Fitting a nanobody to a DUF721 domain-containing protein

A surface that mixes acidic side chains with greasy ones poses a chemical problem. A binder must cover the nonpolar groups without stripping water from charges that it cannot pair. The site here, on a DUF721 domain-containing protein from Candidatus Curtissbacteria, is such a surface, made mostly of helices with a short stretch of loop. Every structure and change in binding described below is computed from modelled interfaces, and none is measured.

The target sequence is: MFTRIGSILKTTPGGRRNSGSFLALQVRQAAKGILDKILNDYPEDFAKKVKVKTFKGGVLTVVAPQLMSAELHMRSSGLKKDINKVLGNKLVNGIRFKSS

The starting nanobody is: QVQLQESGGGLVQAGGSLRLSCKASGILVRDQLVTWYRQAPGKERELVALIKRSGIPLTVDSVKGRFTISRDNVQNTVYLEMNNLKPEDTAVYYCNAQRGRYSAAYWGQGTQVTVSS

This is the structural model for those sequences.
Amino acid sequence: MFTRIGSILKTTPGGRRNSGSFLALQVRQAAKGILDKILNDYPEDFAKKVKVKTFKGGVLTVVAPQLMSAELHMRSSGLKKDINKVLGNKLVNGIRFKSS
Amino acid sequence: QVQLQESGGGLVQAGGSLRLSCKASGILVRDQLVTWYRQAPGKERELVALIKRSGIPLTVDSVKGRFTISRDNVQNTVYLEMNNLKPEDTAVYYCNAQRGRYSAAYWGQGTQVTVSS
Repeated sequence: MFTRIGSILKTTPGGRRNSGSFLALQVRQAAKGILDKILNDYPEDFAKKVKVKTFKGGVLTVVAPQLMSAELHMRSSGLKKDINKVLGNKLVNGIRFKSS
Repeated sequence: QVQLQESGGGLVQAGGSLRLSCKASGILVRDQLVTWYRQAPGKERELVALIKRSGIPLTVDSVKGRFTISRDNVQNTVYLEMNNLKPEDTAVYYCNAQRGRYSAAYWGQGTQVTVSS
């Protein structure tokens, strides 16, 4: 089938594993969940400024107030491990923090 | 009944120092995220410093190096030590306590700090 194969693909079996946009959404959602635990120790008017911006090339970008920078950098390795544990794969290779 | 009682405000010349106190009753400050806010007339209330339940203190850049937040669990009090005060530090200072982001928050009455040139 040449069609291959392809043509009966009105339902792509399994989809593309790790397709970029689907994967990025899953990573960002897992990251939001893990970050929420840290954000519980900050006031809401501060915590709400933290954004999970992008996941590209194995690197997660997070925007946060400068006040949080030292703690987030210190926790970076643990956050990465926790996010990957939730995802069940080592997908996050790095986390970049940008000041808001 | 939970109460936060602020004290230590007043009038001070620029370059001077004040120490604000936030004494708690009905809760233990060691179990709280405790935050100092300030509000000048006509401006939005702004976070100045916080001390996490873990005891980690944080301050905003505009007061870093001049303000220090600390906690005395025996006296059940959180302090804001303010040094090298500037006229732009003039505001009503409020302390706030809550167990976490989504928990009920408690506020003090505010204490006035006025820095004259």

Residues are numbered sequentially along each chain, without an antibody numbering scheme. Each design is compared with the parent sequence, meaning the best one so far, and every mutation is in the nanobody.

In the starting model, the nanobody's CDR1 lies against target D41, Y42 and P43. CDR2 spans target D41, Y42, L67 and E71, while CDR3 meets the target helices from D36 to A47. Framework residues reach target P43, D45, F46 and Q66.

What happens with L33Y in CDR1 and R101W in CDR3? The pair is predicted to be strongly deleterious. In the parent, L33 packs against target D41, Y42 and P43, while R101 forms salt bridges with target D36 and E44 and a backbone hydrogen bond with N40. The variant has no reliable pose. Tryptophan cannot supply the charge, and tyrosine may crowd the leucine's place, but their effects cannot be separated.

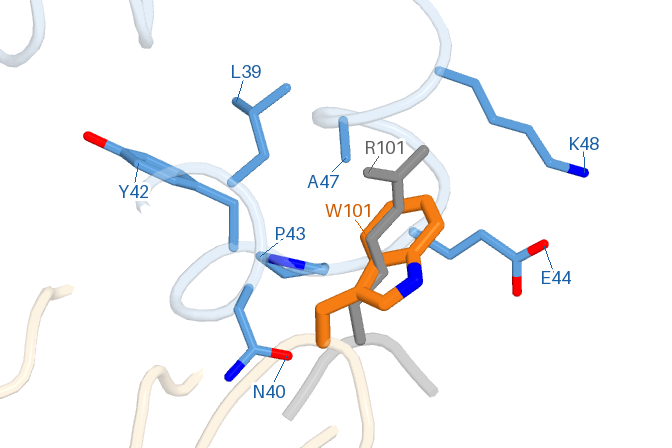
R101W near target N40, E44 and A47, with the old side chain gray, the new one orange and target residues blue. Only one of the repeated predictions is pictured each time, with dashes for its possible hydrogen bonds; the text goes by what most predictions agree on, which may be fewer bonds.

How does K52H in CDR2 fare alongside R101Y? This design is predicted to diminish binding sharply, and the model cannot place it with confidence. The parent's K52 lies along target D41 and Y42 and pairs with E71. Histidine is shorter and mostly uncharged, and tyrosine is neutral, so the likely cost is the loss of partners for target acids at both positions.

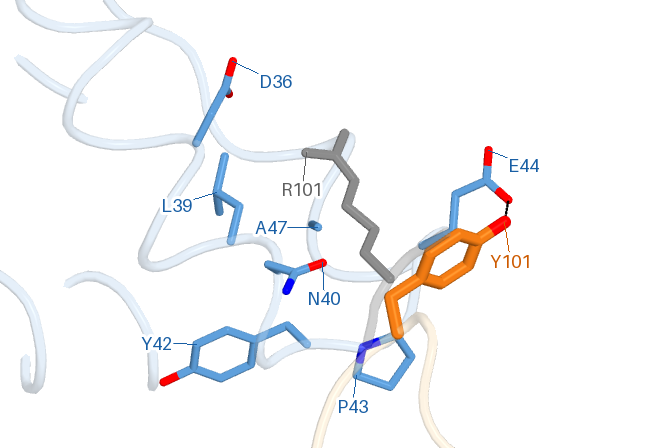
R101Y beside target D36, N40 and E44.

What do R53T and T59I, both in CDR2, do? They are predicted to be neutral, and the parent sequence stays. R53 has a salt bridge with target D41, which threonine only grazes. Position 59 brushes target L67 either way. Nanobody L50 also loses its packing on target Y42, and D61 its packing on Q66. The bridge to D41 appears dispensable, perhaps because water competes well for these charges.

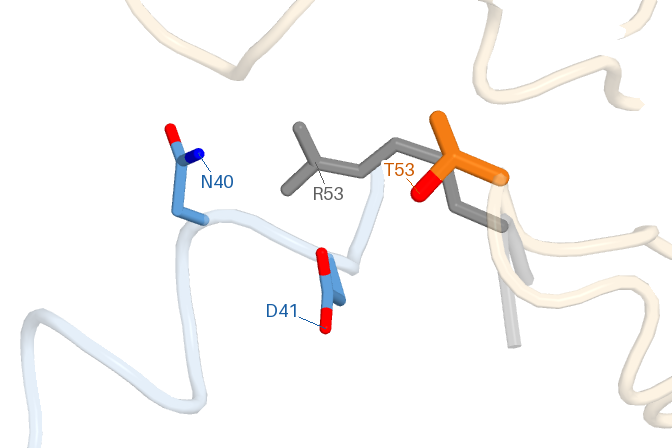
R53T near target N40 and D41.

What about L58R with T59S, further along CDR2? The predicted effect is again neutral, so neither is kept. L58 rests on target Y42 and L67. Arginine keeps L67, gives up Y42 and adds a salt bridge with target E71, which may be an even trade. Serine at 59, like threonine, hardly meets the target.

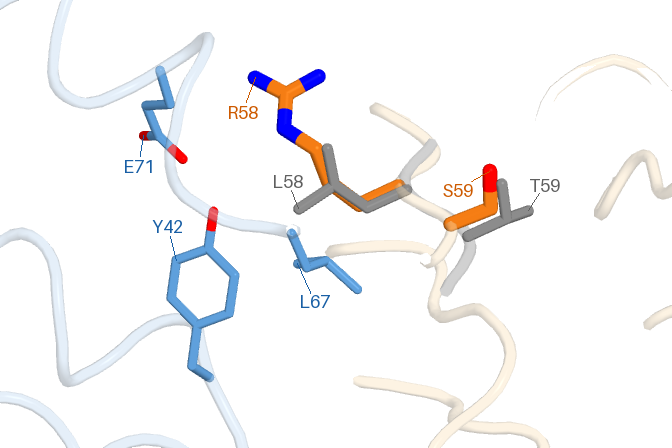
L58R and T59S near target Y42, L67 and E71.

How do two amides, K52N and L58Q, perform? Together they are predicted to be deleterious, and no dependable pose emerges. Asparagine lacks the charge and reach that lysine uses to meet target E71, while glutamine puts a polar group where leucine covers target Y42 and L67. Either could contribute.

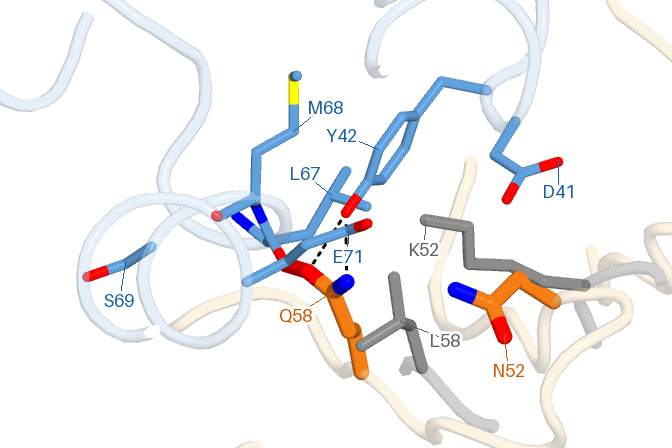
K52N and L58Q with target D41, Y42, L67 and E71.

What follows from R30S in CDR1 and I56L in CDR2? These mutations are predicted to boost binding, and both enter the parent sequence. Neither position holds a steady contact with the target before or after, so the contacts do not explain the gain. An effect on loop shape is possible.

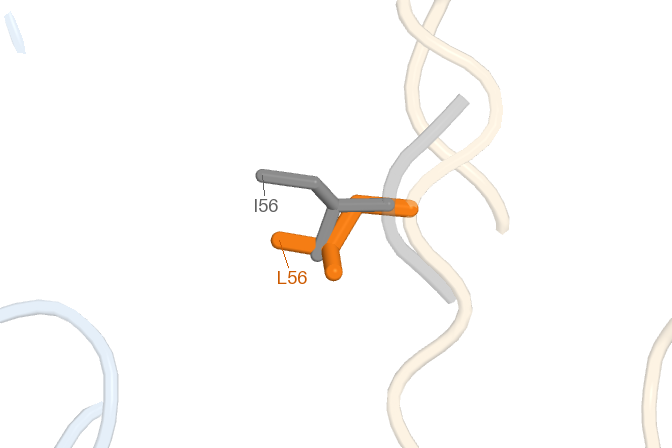
I56L, with no target residue near enough to be drawn.

What is the effect of T35I in CDR1 with L58A? The combination is predicted to be beneficial and becomes the parent. Threonine only skims target P43, whereas isoleucine packs against it, a natural match for proline's nonpolar ring. Alanine at 58 keeps target L67 but releases Y42.

The neighbors adjust too. Nanobody L50 gains packing on target L67, L56 settles against E71, and D61 adds a backbone hydrogen bond with Q66. Nanobody Y37 loses its hydrogen bond to target D45, and R101 its packing on L39. The interface seems to reseat, and neither mutation can take sole credit.

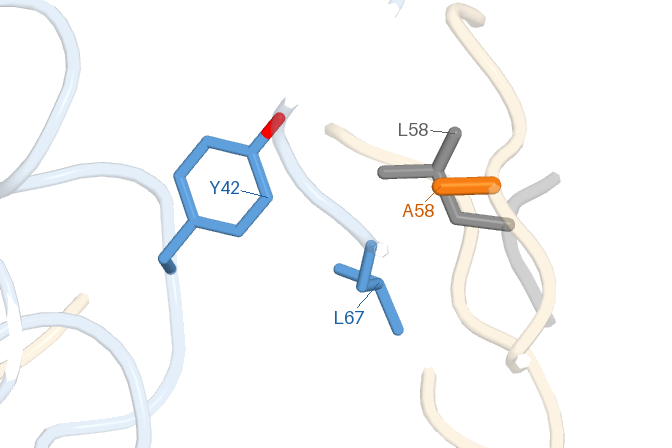
L58A beside target Y42 and L67.

What if I35T is paired with K52Q? A large drop in binding is predicted. Threonine loses hold of target P43, as does nanobody L50. Glutamine replaces lysine's salt bridge to target E71 with hydrogen bonds to E71 and Y42, and no longer packs on D41. Nanobody R101 gains a salt bridge with target D36, to no net benefit. Either the uncovered proline or the missing charge could be responsible.

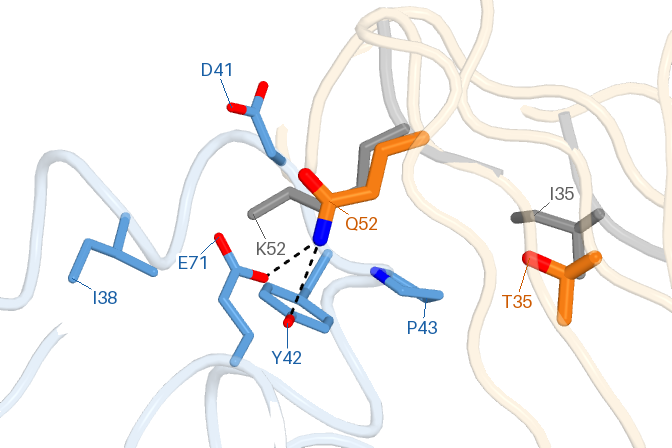
K52Q and I35T near target D41, Y42, P43 and E71.

How does K52T combine with A58L? The design is predicted to be highly deleterious and lacks a trustworthy pose. Leucine at 58, in place of the alanine on target L67, was workable in earlier parents. Suspicion therefore leans toward threonine, which is probably too short to follow lysine past target Y42 to E71.

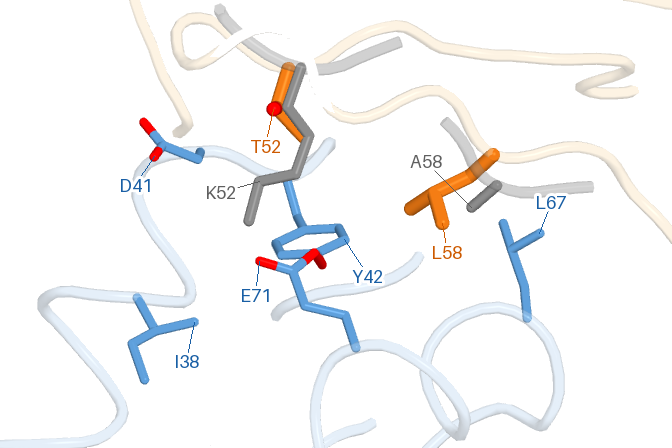
K52T and A58L near target Y42, L67 and E71.

What comes of the conservative CDR3 pair R101K and Y102F? It is predicted to diminish binding greatly. Lysine keeps the salt bridge with target E44 and hydrogen bonds to N40, but loses arginine's backbone-to-backbone bond with N40 and its packing on N40 and A47. Phenylalanine drops tyrosine's faint contact with target N40 and E44, and nanobody D61 loses a hydrogen bond to target Q66. Positive charge alone may not be enough at 101.

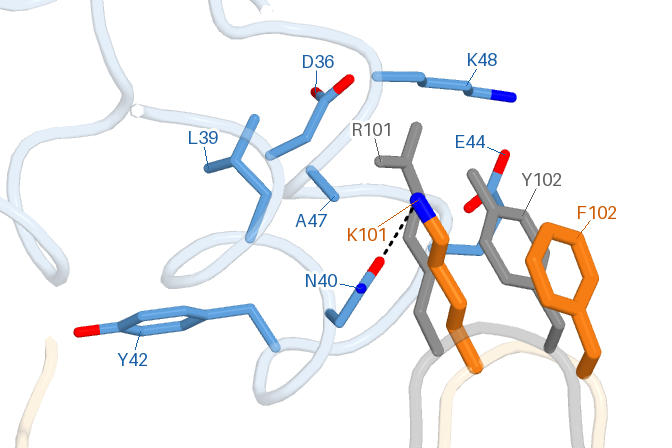
R101K and Y102F near target N40, E44 and A47.

What happens when R53E joins G100R, R101I and Y102L? The set is predicted to be severely deleterious, with no credible pose. Glutamate puts a negative charge where arginine pairs with target D41, and isoleucine cannot pair with target E44. Positions 100 and 102 have only glancing contacts in the parent. An arginine one position earlier does not rescue the design, though so many changes obscure the cause.

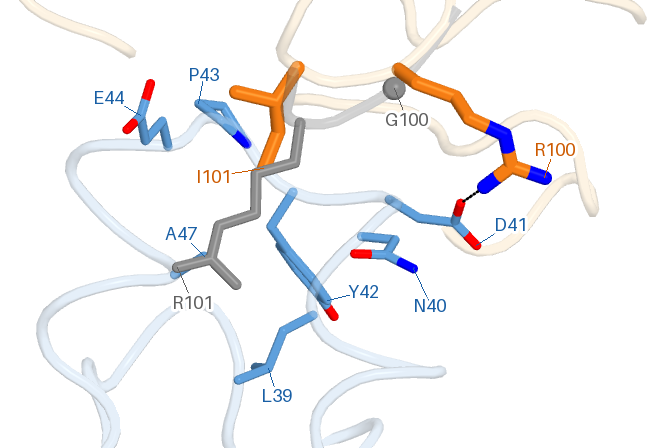
R101I and G100R beside target N40, D41 and E44.

How does K52Q do with the CDR3 mutations G100N, Y102F and A104E? This design is predicted to boost binding, and all four are carried forward. Glutamine packs on target D41 and hydrogen bonds to E71, giving up lysine's salt bridge and its packing on Y42. Positions 100 and 102 still only brush the target, and 104 has no steady contact. Nanobody L33 gains packing on target D41, and R101 on L39.

The source of the gain is unclear, but K52Q and Y102F are evidently tolerable here. That suggests their earlier partners, I35T and R101K, caused much of those predicted losses.

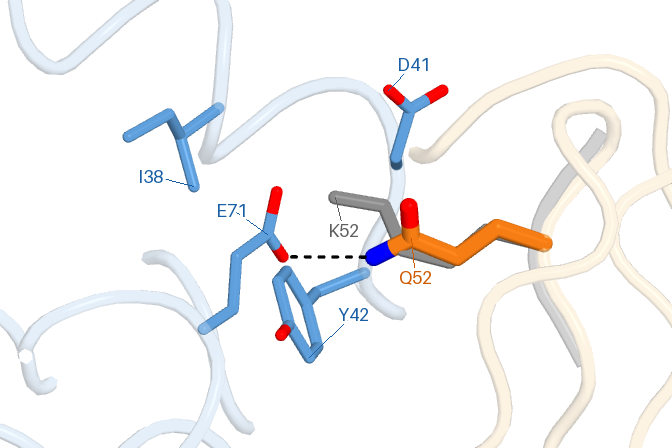
K52Q with target D41, Y42 and E71.

What about R101A together with F102Y? Binding is predicted to diminish steeply, and the pose becomes uncertain. The parent's arginine lies along target L39, N40, P43, E44 and A47, and alanine has neither its length nor its charge. Since tyrosine at the peripheral position 102 served in earlier parents, R101A is the likelier cause.

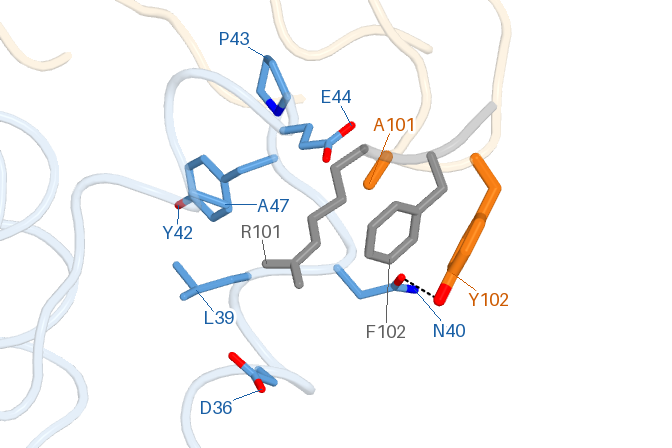
R101A and F102Y near target N40, E44 and A47.

How do L33E and L56F fare? They are predicted to be strongly deleterious, leaving no convincing pose. Glutamate brings an acid to the spot where leucine covers target D41, Y42 and P43, inviting repulsion from D41. Phenylalanine may also be too bulky where L56 rests on target E71.

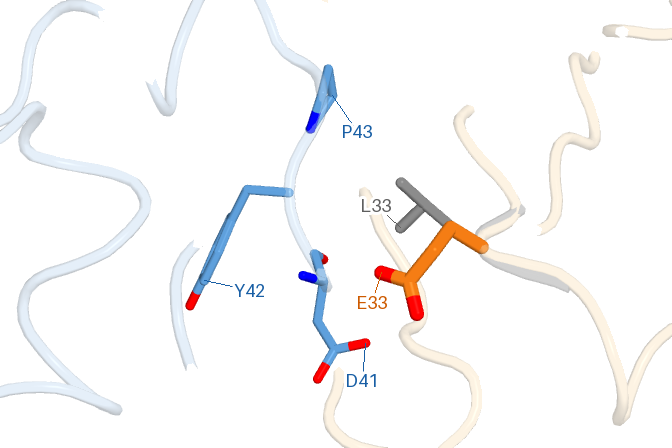
L33E laid onto the parent's pose, beside target D41, Y42 and P43.

What is the result of Q52H with N100G? The pair is predicted to diminish binding by a wide margin. Histidine hydrogen bonds to target D41 and packs on D41 and Y42, but loses glutamine's link to E71. Glycine at 100 only skims the target. Nanobody L33 slips off target D41 and L50 off P43, while L50, T59 and V60 find new contacts with target F46, Q66 and L67, respectively. These seem poor compensation, and the missing E71 link is one plausible cause.

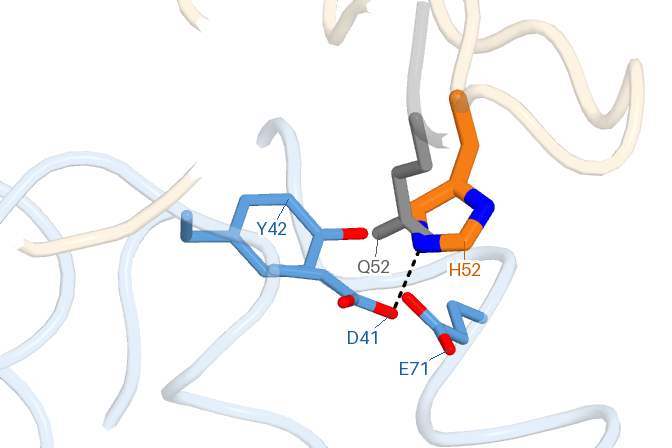
Q52H near target D41, Y42 and E71.

What do L56Y and A58G bring to CDR2? Their predicted effect is deleterious, and large. Tyrosine packs on target E71 as leucine does, but glycine nearly loses alanine's contact with target L67. Nanobody Q52 gains a hydrogen bond to the backbone of target D41. Removing the methyl group may uncover L67 and loosen the loop, although the aromatic ring at 56 could also carry a cost.

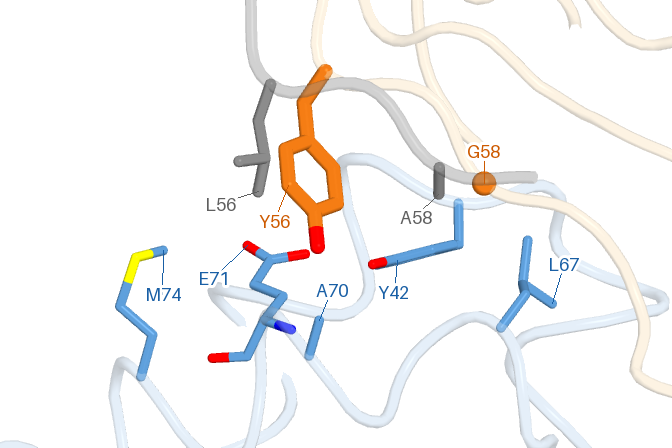
L56Y and A58G near target Y42, L67 and E71.

How does T59Y in CDR2 work with S103G in CDR3? The design is predicted to be beneficial and replaces the parent sequence. Tyrosine, like threonine, only grazes target Q66 and L67, and position 103 makes no steady contact. Nanobody L50 even loses packing on target P43, and R101 on L39. The contacts leave this improvement unexplained.

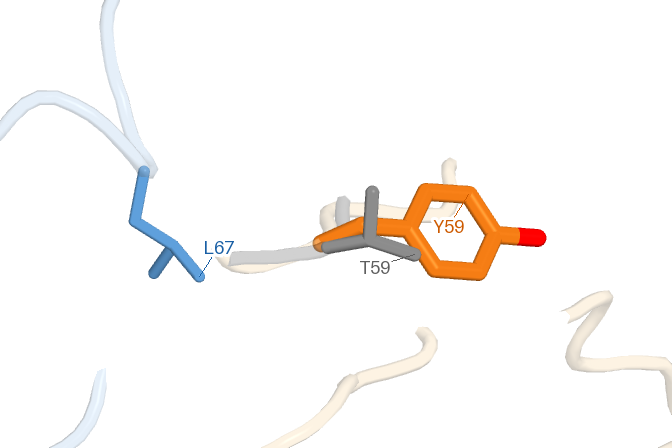
T59Y beside target L67.

What happens with L33N and, in CDR2, L50M? These mutations are predicted to be markedly deleterious. Asparagine keeps target P43 and hydrogen bonds to the D41 backbone, but loses leucine's packing on D41 and Y42. Methionine extends from target Y42 to F46 and L67, and nanobody I35, Y37 and V60 gain contacts too. Meanwhile nanobody Q52 loses its packing on target D41, R53 its salt bridge there, and L56 its packing on E71. The binder appears to shift toward target F46 at the expense of a better fit around D41.

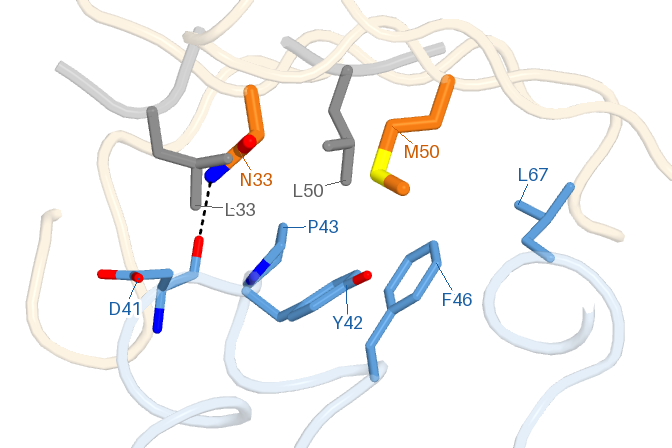
L33N and L50M among target D41, Y42, P43, F46 and L67.

What is the effect of N100I with R101N? The pair is predicted to diminish binding heavily, and no pose is reliable. In the parent, both positions pack on target N40, and R101 also pairs with E44. A short, neutral asparagine probably cannot replace that arginine, though isoleucine may share the blame.

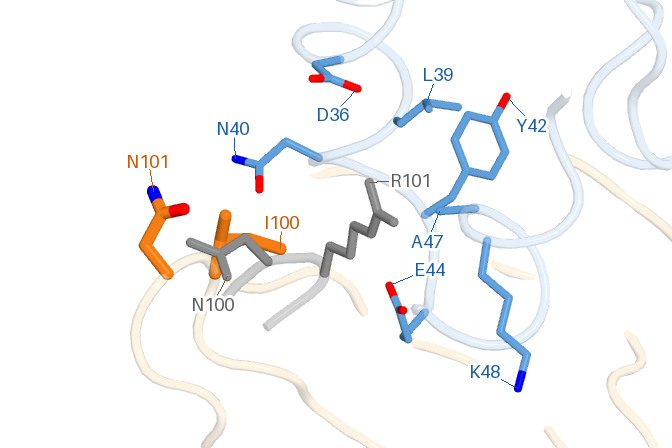
R101N and N100I laid onto the parent's pose, near target N40, E44 and A47.

The best design overall is the one that adds T59Y and S103G. It carries R30S, T35I, K52Q, I56L, L58A, T59Y, G100N, Y102F, S103G and A104E. Its modelled interface is confident, and it is predicted to bind far better than the starting nanobody.

Its sequence is: QVQLQESGGGLVQAGGSLRLSCKASGILVSDQLVIWYRQAPGKERELVALIQRSGLPAYVDSVKGRFTISRDNVQNTVYLEMNNLKPEDTAVYYCNAQRNRFGEAYWGQGTQVTVSS

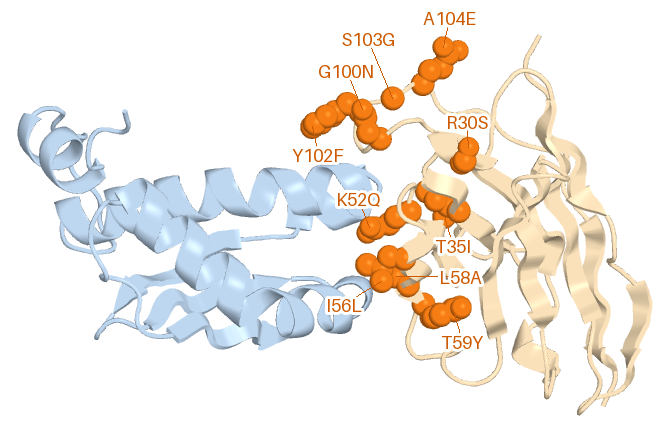
The final complex, with the target pale blue, the nanobody pale orange and side chains that differ from the start as orange spheres.

For this target, the predictions favor arginine at nanobody position 101, pairing with target E44, packing on N40 and A47, and bonding backbone to backbone with N40. They also favor nonpolar cover for the target's Y42 and P43 loop, supplied by nanobody L33, I35 and L50. Position 52 suits a long polar side chain that reaches target E71, either glutamine or lysine. Leucine at 56 rests on that same glutamate, and alanine at 58 is enough to cover target L67. Framework L47 and D61 meet target F46 and Q66, though neither is varied here.

The predictions disfavor replacing R101, even with lysine, putting polar or aromatic residues at 33, and using histidine, asparagine or threonine at 52. Aromatics at 56 and glycine at 58 also appear only in poorer designs. Because mutations always arrive in groups, these preferences are inferences. The salt bridge from nanobody R53 to target D41 looks optional, and extra contacts alone do not assure better predicted binding.